Reshaping a nanobody against a salmonid SUN domain-containing protein

The target is a SUN domain-containing protein from Salmoninae: MTVALSHPVHVTHVTMEHISTAVSPTGHIDSAPKDFAVYGMTTDSEEGTLLGTFMFNQAGDPIQTFKLPNPNSVYRYVELRILSNWGHQDYTCVYRFRVHGQMPSA

The starting nanobody, numbered sequentially like the target: QVQLVETGGGLVQPGGSLKLSCAASGSTSNIFSMGWYRQAPGKQRELVATMLRDRPLYSEDSVKGRFTISRDNAKNTVYLQMNSLKPEDTAVYYCNAFAYTGTQQEYWGQGTQVTVSS

Predicted structure:
Amino acid sequence: MTVALSHPVHVTHVTMEHISTAVSPTGHIDSAPKDFAVYGMTTDSEEGTLLGTFMFNQAGDPIQTFKLPNPNSVYRYVELRILSNWGHQDYTCVYRFRVHGQMPSA
Amino acid sequence: QVQLVETGGGLVQPGGSLKLSCAASGSTSNIFSMGWYRQAPGKQRELVATMLRDRPLYSEDSVKGRFTISRDNAKNTVYLQMNSLKPEDTAVYYCNAFAYTGTQQEYWGQGTQVTVSS
């Protein structure tokens, strides 16, 4: 999944959101993402630079924010690659993915 | 707590090889990602390669085909095999790890110097 930013941004954090156990029809969230990677790009057609690897905690808050380990560059596009889930065999569900950062300034 | 110790740095001629090691100790069962960064004098620190669990996930374009990340499954040790070294590979190489202990925790080693010159 690729997110186009309205401007080039110093990306600092990402937020991953899945439904909580309280609203799950089954009471299970094994379709939640587990391992995921975030890539930054300056065009929508390039291979990205890896910004970080993260693990979504299925037992934690349904909304989790992750800090990038090396937030030194500006990007126009951010790609989310989900690499595993918490046990669902057929699919992975993401309710929302958000990119946080600061406008480049003088 | 996780402690990371890098070894294997040194002085080498262009075209030479080095193998860096990063040994993790402490609460290592919660580590899910390890990788290598480098910082040359006057430059920003850059990602070199990343291992996600047992899988090489990423290598920076300038090192592809020359550097290989690997791990020893019996030890919490990640390696960076560096071949065909060039003067521009001169940097301090840092090991990095992510662990999950209820929150995601980030750990860094002290760094090991790699110098490529004739």
């Amino acid at each position: 999944m690729t997110v186009a930013l309205s401007h080039p941004v110093h990306v600092t954090h990402v937020t991953m959101e899945h439904i909580s156990t309280a609203v799950s029809p089954t009471g299970h969230i094994d379709s939640a993402p587990k391992d995921f990677a975030v890539y930054g790009m300056t065009t929508d057609s390039e291979e990205g630079t890896l910004l970080g690897t993260f693990m979504f905690n299925q037992a934690g808050d349904p909304i989790q924010t992750f800090k990038l380990p090396n937030p030194n560059s500006v990007y126009r596009y951010v790609e989310l690659r989900i690499l595993s889930n918490w046990g669902h065999q057929d699919y992975t569900c993401v309710y929302r993915f958000r990119v946080h950062g600061q406008m480049p300034s003088a | 707590q996780v402690q990371l110790v890098e070894t294997g740095g040194g002085l080498v001629q262009p075209g030479g090889s080095l193998k860096l090691s990063c040994a993790a100790s402490g609460s290592t069962s919660n580590i899910f990602s390890m990788g290598w960064y480098r910082q040359a004098p006057g430059k920003q620190r850059e990602l070199v390669a990343t291992m996600l669990r047992d899988r090489p996930l990423y290598s920076e374009d300038s090192v592809k085909g020359r550097f290989t990340i690997s791990r020893d499954n019996a030890k919490n040790t990640v390696y960076l095999q560096m071949n065909s070294l060039k003067p521009e590979d001169t940097a301090v190489y840092y090991c990095n790890a992510f662990a999950y202990t209820g929150t995601q925790q980030e750990y860094w080693g002290q760094g090991t110097q790699v110098t490529v010159s004739s």

All structures and changes in binding described here are computed, not measured.

What do Leu52→Glu and Tyr100→Asn do to the predicted strength of the complex? They weaken it, and no reliable pose emerges. The binder's Leu52, in CDR2, lay against target Asp35 and Leu83, so glutamate there may be repelled by the aspartate. Its Tyr100, in CDR3, touched target Met55 and hydrogen-bonded to Asn57. The starting design remains the template, the best so far.

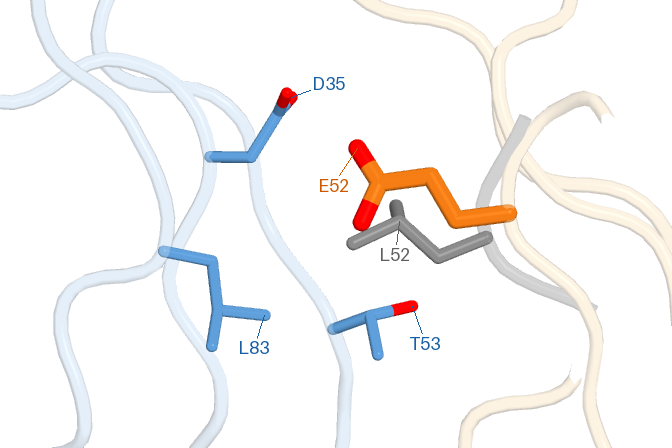
Leu52→Glu overlaid on the template's pose near Asp35, Thr53 and Leu83, with the old side chain gray, the new orange and target residues blue. Dashes in these pictures mark polar contacts in a single prediction; a bond that most other predictions lack is treated as absent in the text.

Do Ser59→Phe and Tyr100→Ser compromise predicted binding? No, they improve it, and both enter the template. Position 59 makes no lasting contact either way. Ser100 only grazes target Met55, but the binder's Gln104 gains a hydrogen bond to the target's Thr53 backbone. Perhaps the smaller residue lets CDR3 settle differently.

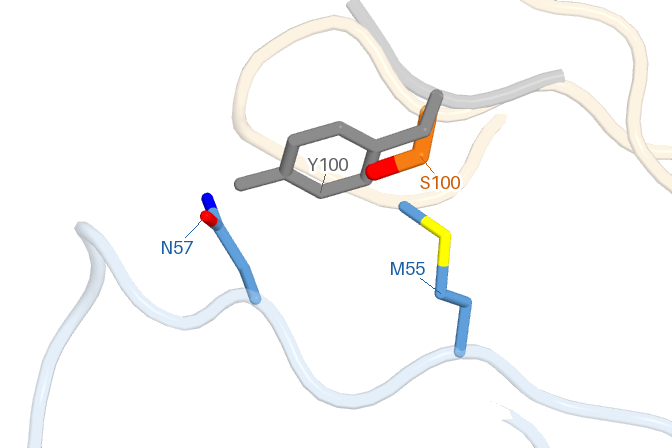
Tyr100→Ser beside target Met55 and Asn57.

Do Phe32→Ile, Thr50→Gly, Arg53→Ser and Gly102→Ser strengthen the binder's modelled hold? No, it gets far weaker, with no dependable pose. The template's Phe32, in CDR1, rests on target Phe54 and Met55, and its Thr50 on target Leu50. Its Arg53 forms a salt bridge with target Asp35, and its Gly102 backbone bonds to target Asn57. Any of these could matter.

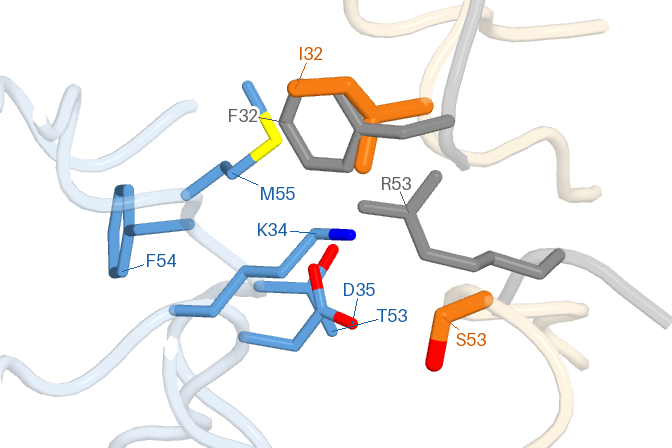
Phe32→Ile and Arg53→Ser overlaid near target Lys34, Asp35, Phe54 and Met55.

Would Thr50→Glu with Arg53→Gly give the target a stronger partner? No, a much weaker one is predicted, and its placement is uncertain. Glutamate would bring a charge against the target's oily Leu50, while glycine cannot pair with target Asp35.

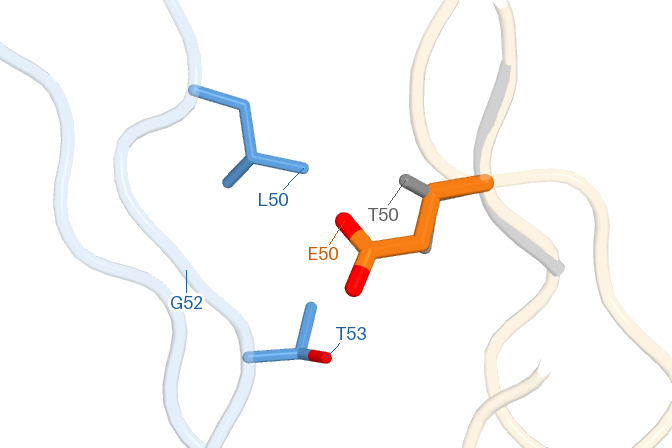
Thr50→Glu overlaid near target Leu50, Gly52 and Thr53.

What do Phe32→Ser and Leu57→Tyr do to the modelled complex? They weaken it greatly, leaving no convincing pose. The binder's Leu57 sat against target Leu83, and tyrosine could still offer nonpolar surface there. Serine, however, has little with which to cover target Phe54 and Met55, making it a plausible cause.

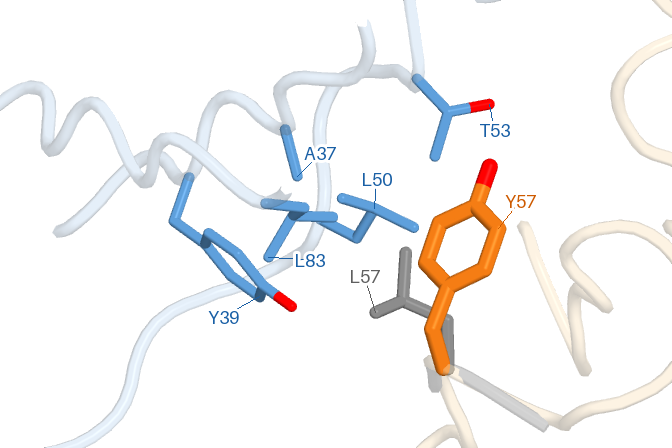
Leu57→Tyr overlaid near target Tyr39, Leu50 and Leu83.

Are Ser33→Thr and Phe98→Tyr expected to compromise binding? Yes, they are. Thr33 keeps the hydrogen bond to target Thr53, and Tyr98 still meets target Pro69. The binder's framework Arg45 loses a hydrogen bond to target Asn70, which may contribute, but the local contacts do not explain the decline.

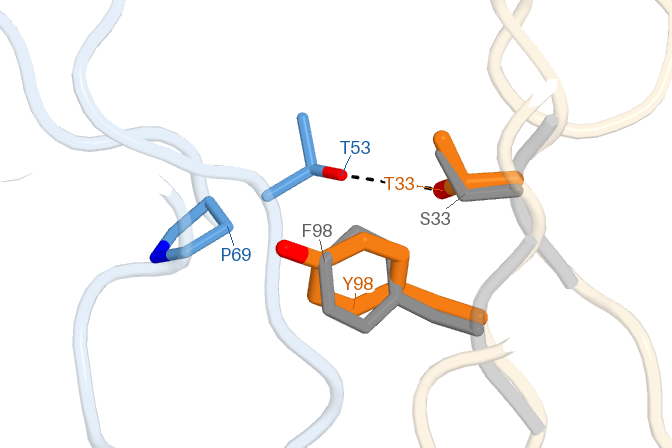
Phe98→Tyr and Ser33→Thr with target Thr53 and Pro69.

Do Phe32→Leu and Gln104→Tyr tighten the predicted grip? No, it loosens greatly, and the pose is unresolved. The template's Gln104 bonds to the backbone of target Thr53 and Met55 while lying against Phe54 and Phe66. An amide can both donate to and accept from an exposed backbone, an arrangement tyrosine may not reproduce. Leucine also removes the ring at 32.

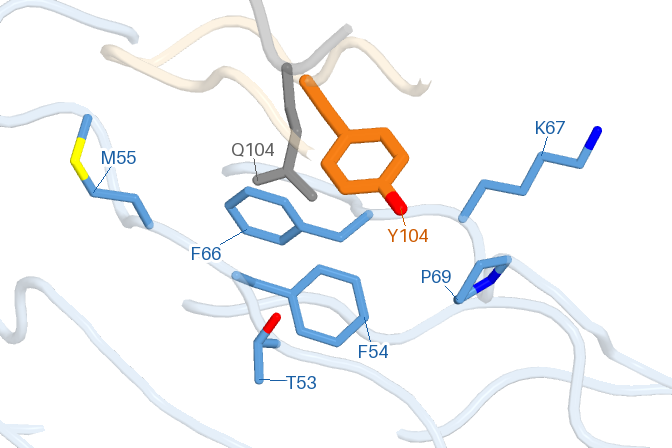
Gln104→Tyr overlaid near target Thr53, Phe54, Met55 and Phe66.

Might Phe32→Arg and Gly102→Thr make a stronger partner? No, a far weaker one is expected, with no trustworthy pose. Arginine brings charge to the target's nonpolar Phe54 and Met55. Threonine is much less flexible than glycine and may distort the CDR3 backbone that bonded to target Asn57.

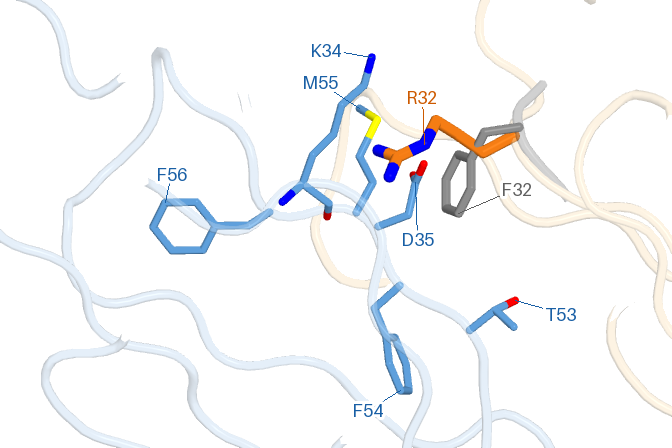
Phe32→Arg overlaid near target Lys34, Phe54 and Met55.

How do Leu52→Phe and Leu57→Gly affect predicted strength? They reduce it sharply, and the binder finds no clear placement. Both leucines touched target Leu83. One gains bulk and the other loses its side chain, and a ring at 52 apparently cannot make up for that loss.

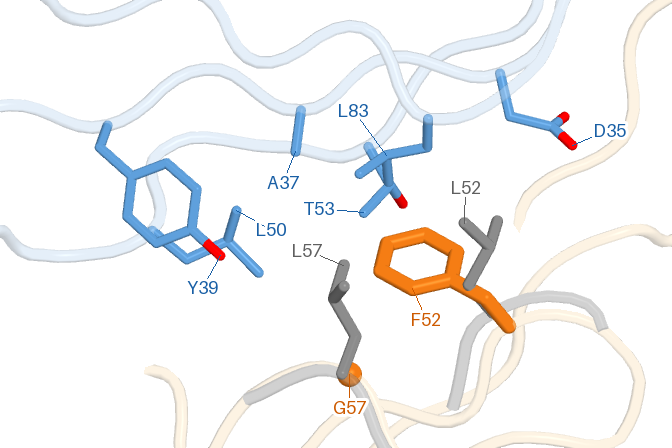
Leu52→Phe and Leu57→Gly overlaid near target Asp35, Tyr39 and Leu83.

Do Phe32→Met, Thr50→Leu, Arg53→Lys and Leu57→Tyr compromise modelled binding? Yes, severely, with no credible pose. The changes look mild, since methionine stays nonpolar and lysine stays positive. Shape may matter too: methionine offers target Phe54 no flat ring, and the larger residues at 50 and 57 could crowd the target around Leu50 and Leu83.

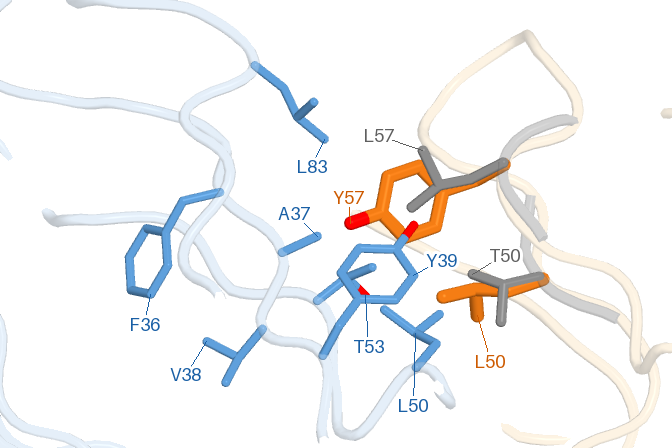
Leu57→Tyr and Thr50→Leu overlaid near target Tyr39, Leu50 and Leu83.

Do Leu52→Ser and Glu106→Val strengthen the computed hold? No, it becomes much weaker, and no pose stands out. Serine offers less surface than leucine to target Asp35 and Leu83. Valine shortens and neutralizes a CDR3 side chain that lay against target Pro69.

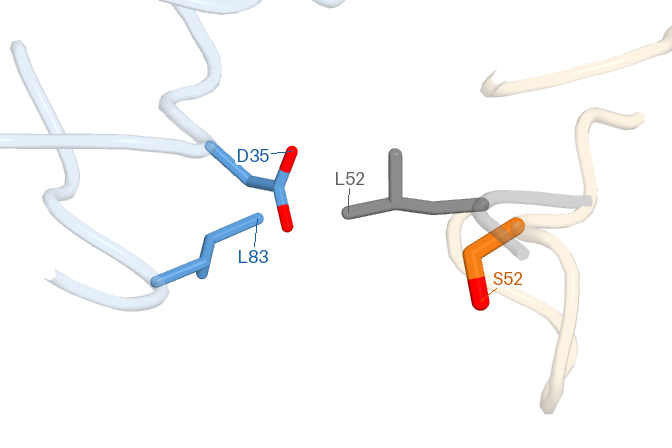
Leu52→Ser overlaid near target Asp35 and Leu83.

Does the target gain a stronger partner from Arg55→Ile, Tyr58→Ile, Phe98→Asn and Glu106→Val? No, the prediction is far weaker and the pose uncertain. The binder's Arg55 only brushed target Leu83, but its Tyr58 spanned target Tyr39, Thr49 and Leu50, a broad patch for isoleucine to cover. Two binder residues touching target Pro69 change as well.

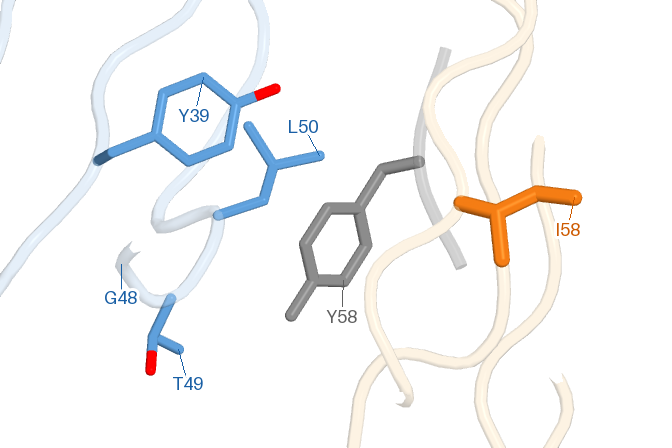
Tyr58→Ile beside target Tyr39, Thr49 and Leu50.

What do Ser33→Asp, Arg55→Lys, Leu57→Pro and Tyr58→Phe do to the predicted complex? They weaken it greatly, leaving no reliable arrangement. Aspartate lacks the hydroxyl with which Ser33 could bond to target Thr53, and proline may bend CDR2 where it meets target Leu83. The other two changes are chemically gentler, but the effects cannot be separated.

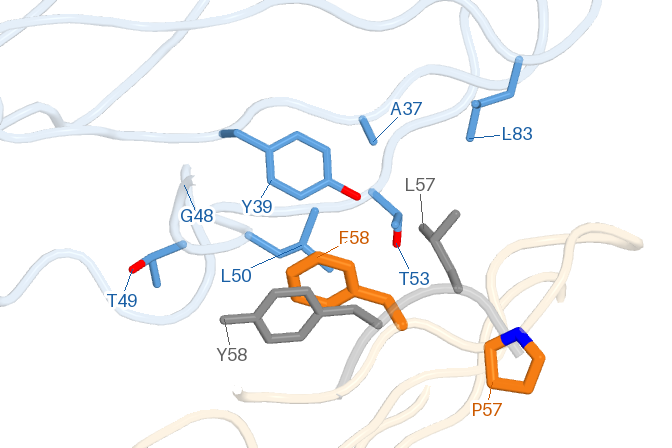
Tyr58→Phe and Leu57→Pro overlaid near target Tyr39, Thr49, Leu50 and Leu83.

Do Leu57→Trp and Phe98→Gln compromise predicted binding? No, they improve it, and both join the template. Trp57 keeps the contact with target Leu83 and adds a hydrogen bond to Tyr39, plausibly because its indole combines a nonpolar face with an NH donor. Gln98 only skims target Thr53 and Pro69.

Elsewhere, the binder's Arg45 gains a bond to the target's Pro69 backbone and a contact with Asn70, and its Ser100 bonds to target Asn57. These gains seem to outweigh the loss of binder Leu52's contacts and of a salt bridge from binder Lys64 to target Glu47.

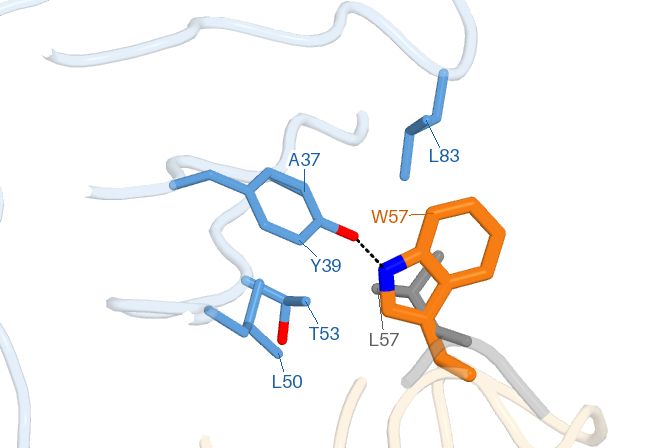
Leu57→Trp beside target Tyr39, Thr53 and Leu83.

Do Tyr58→Leu and Glu106→Val strengthen the modelled hold? No, it is far weaker, without a settled pose. The template's Tyr58 now lies on target Tyr39 and Leu50, and leucine may be a poor substitute for its ring. Yet valine at 106, by target Pro69, has featured in other steep declines and could equally be responsible.

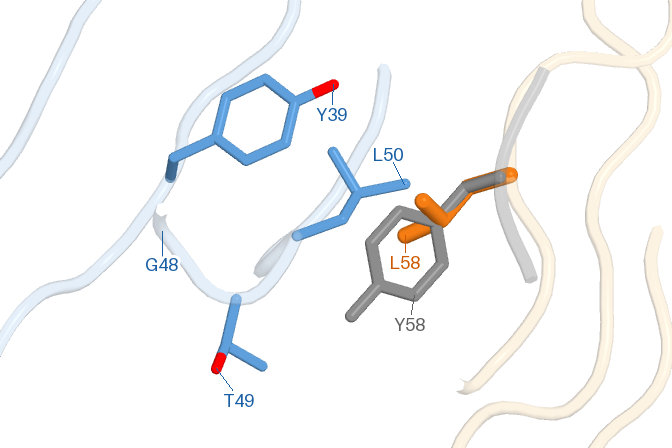
Tyr58→Leu beside target Tyr39, Thr49 and Leu50.

Would Tyr58→Phe and Thr101→Ile give the target a stronger partner? No, a weaker one is predicted. Phe58 keeps the contacts with target Tyr39 and Leu50 and adds Thr49, while position 101 hardly reaches target Asn57 before or after. The contacts do not account for this result.

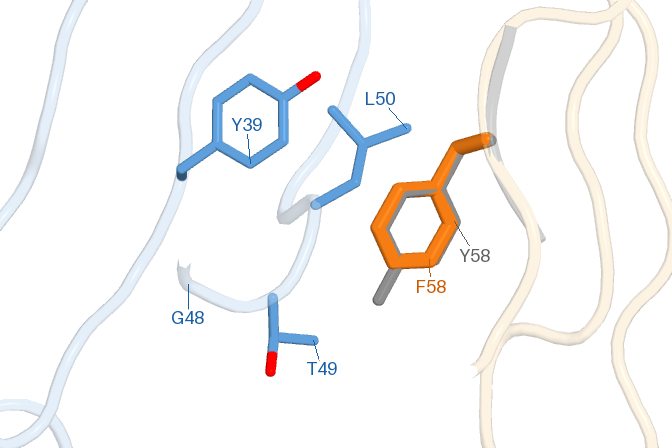
Tyr58→Phe beside target Tyr39, Thr49 and Leu50.

What do Ser33→Tyr and Tyr58→Val do to computed strength? They lower it steeply, and the pose is in doubt. A large ring may not fit where serine bonded to target Thr53, and valine is probably too short to span target Tyr39 and Leu50.

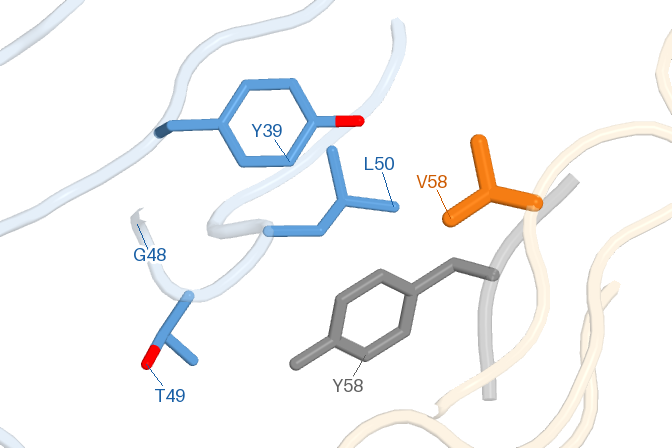
Tyr58→Val beside target Tyr39, Thr49 and Leu50.

Are Tyr58→Asp and Ser100→Arg predicted to compromise binding? Yes, greatly, with no dependable pose. Aspartate swaps a ring for a charge beside target Leu50. Arginine is far longer than serine and may disrupt the hydrogen bond to target Asn57.

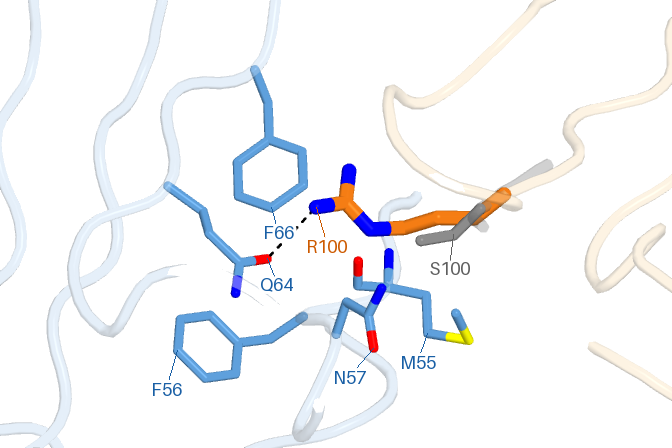
Ser100→Arg overlaid near target Met55, Asn57 and Phe66.

Do Phe32→Tyr, Arg55→Ile, Tyr58→Trp and Gln105→Glu strengthen the predicted hold? Yes, they do, and all are kept. Tyr32 preserves the contacts with target Phe54 and Met55. Trp58 stays on target Leu50 and trades Tyr39 for Thr49. Positions 55 and 105 make no lasting contact before or after. Keeping both rings aromatic may help, though no single change can be credited.

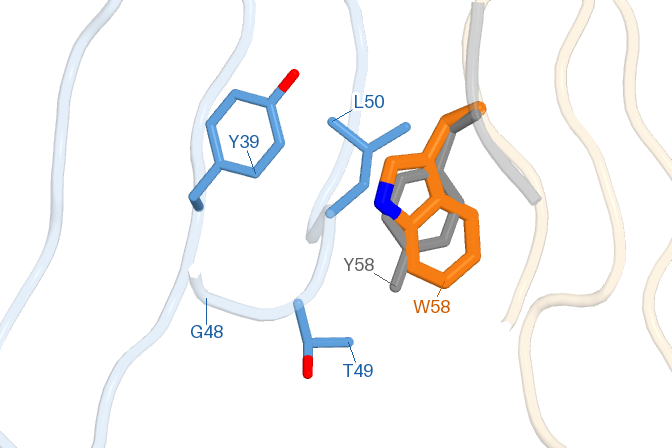
Tyr58→Trp beside target Tyr39, Thr49 and Leu50.

This variant is the best overall, predicted to bind far better than the start, although its modelled interface is only moderately certain. It carries Phe32→Tyr, Arg55→Ile, Leu57→Trp, Tyr58→Trp, Ser59→Phe, Phe98→Gln, Tyr100→Ser and Gln105→Glu.

Its sequence is: QVQLVETGGGLVQPGGSLKLSCAASGSTSNIYSMGWYRQAPGKQRELVATMLRDIPWWFEDSVKGRFTISRDNAKNTVYLQMNSLKPEDTAVYYCNAQASTGTQEEYWGQGTQVTVSS

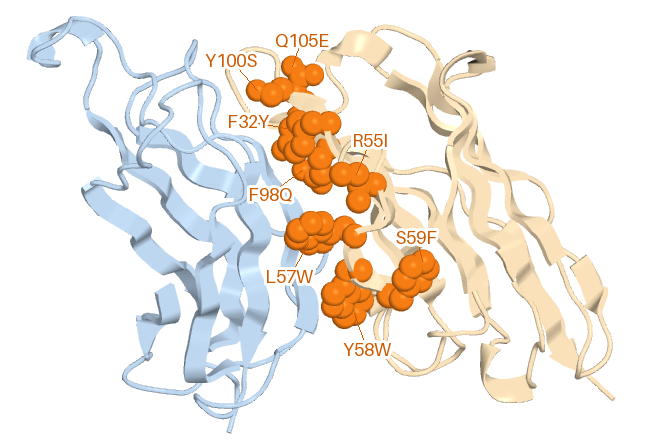
The final complex, with the target pale blue, the binder pale orange and side chains differing from the start as orange spheres.

So what does this target want? The predictions favor aromatic side chains at three binder positions: 32 against target Phe54 and Met55, 57 against Leu83 with a hydrogen bond to Tyr39, and 58 against Thr49 and Leu50. The best combination found is tyrosine, tryptophan and tryptophan. They also favor small hydroxyl-bearing residues: binder Ser33 for target Thr53, Thr50 for target Leu50, and Ser100 for target Asn57.

Around these, the best model keeps binder Leu52 and Arg53 against target Asp35, Gln104 against target Phe66 and the Lys67 backbone, and Glu106 in a salt bridge with that lysine. The framework contributes too, with binder Tyr37, Gln44, Arg45 and Trp108 meeting target Pro69, Asn70 and Asn72.

The predictions discourage removing the rings at binder 32 and 58, putting charge against nonpolar patches, placing glycine or proline at 57, enlarging Ser33, and replacing Arg53 or Glu106. Since every variant combined changes, each of these preferences remains an inference.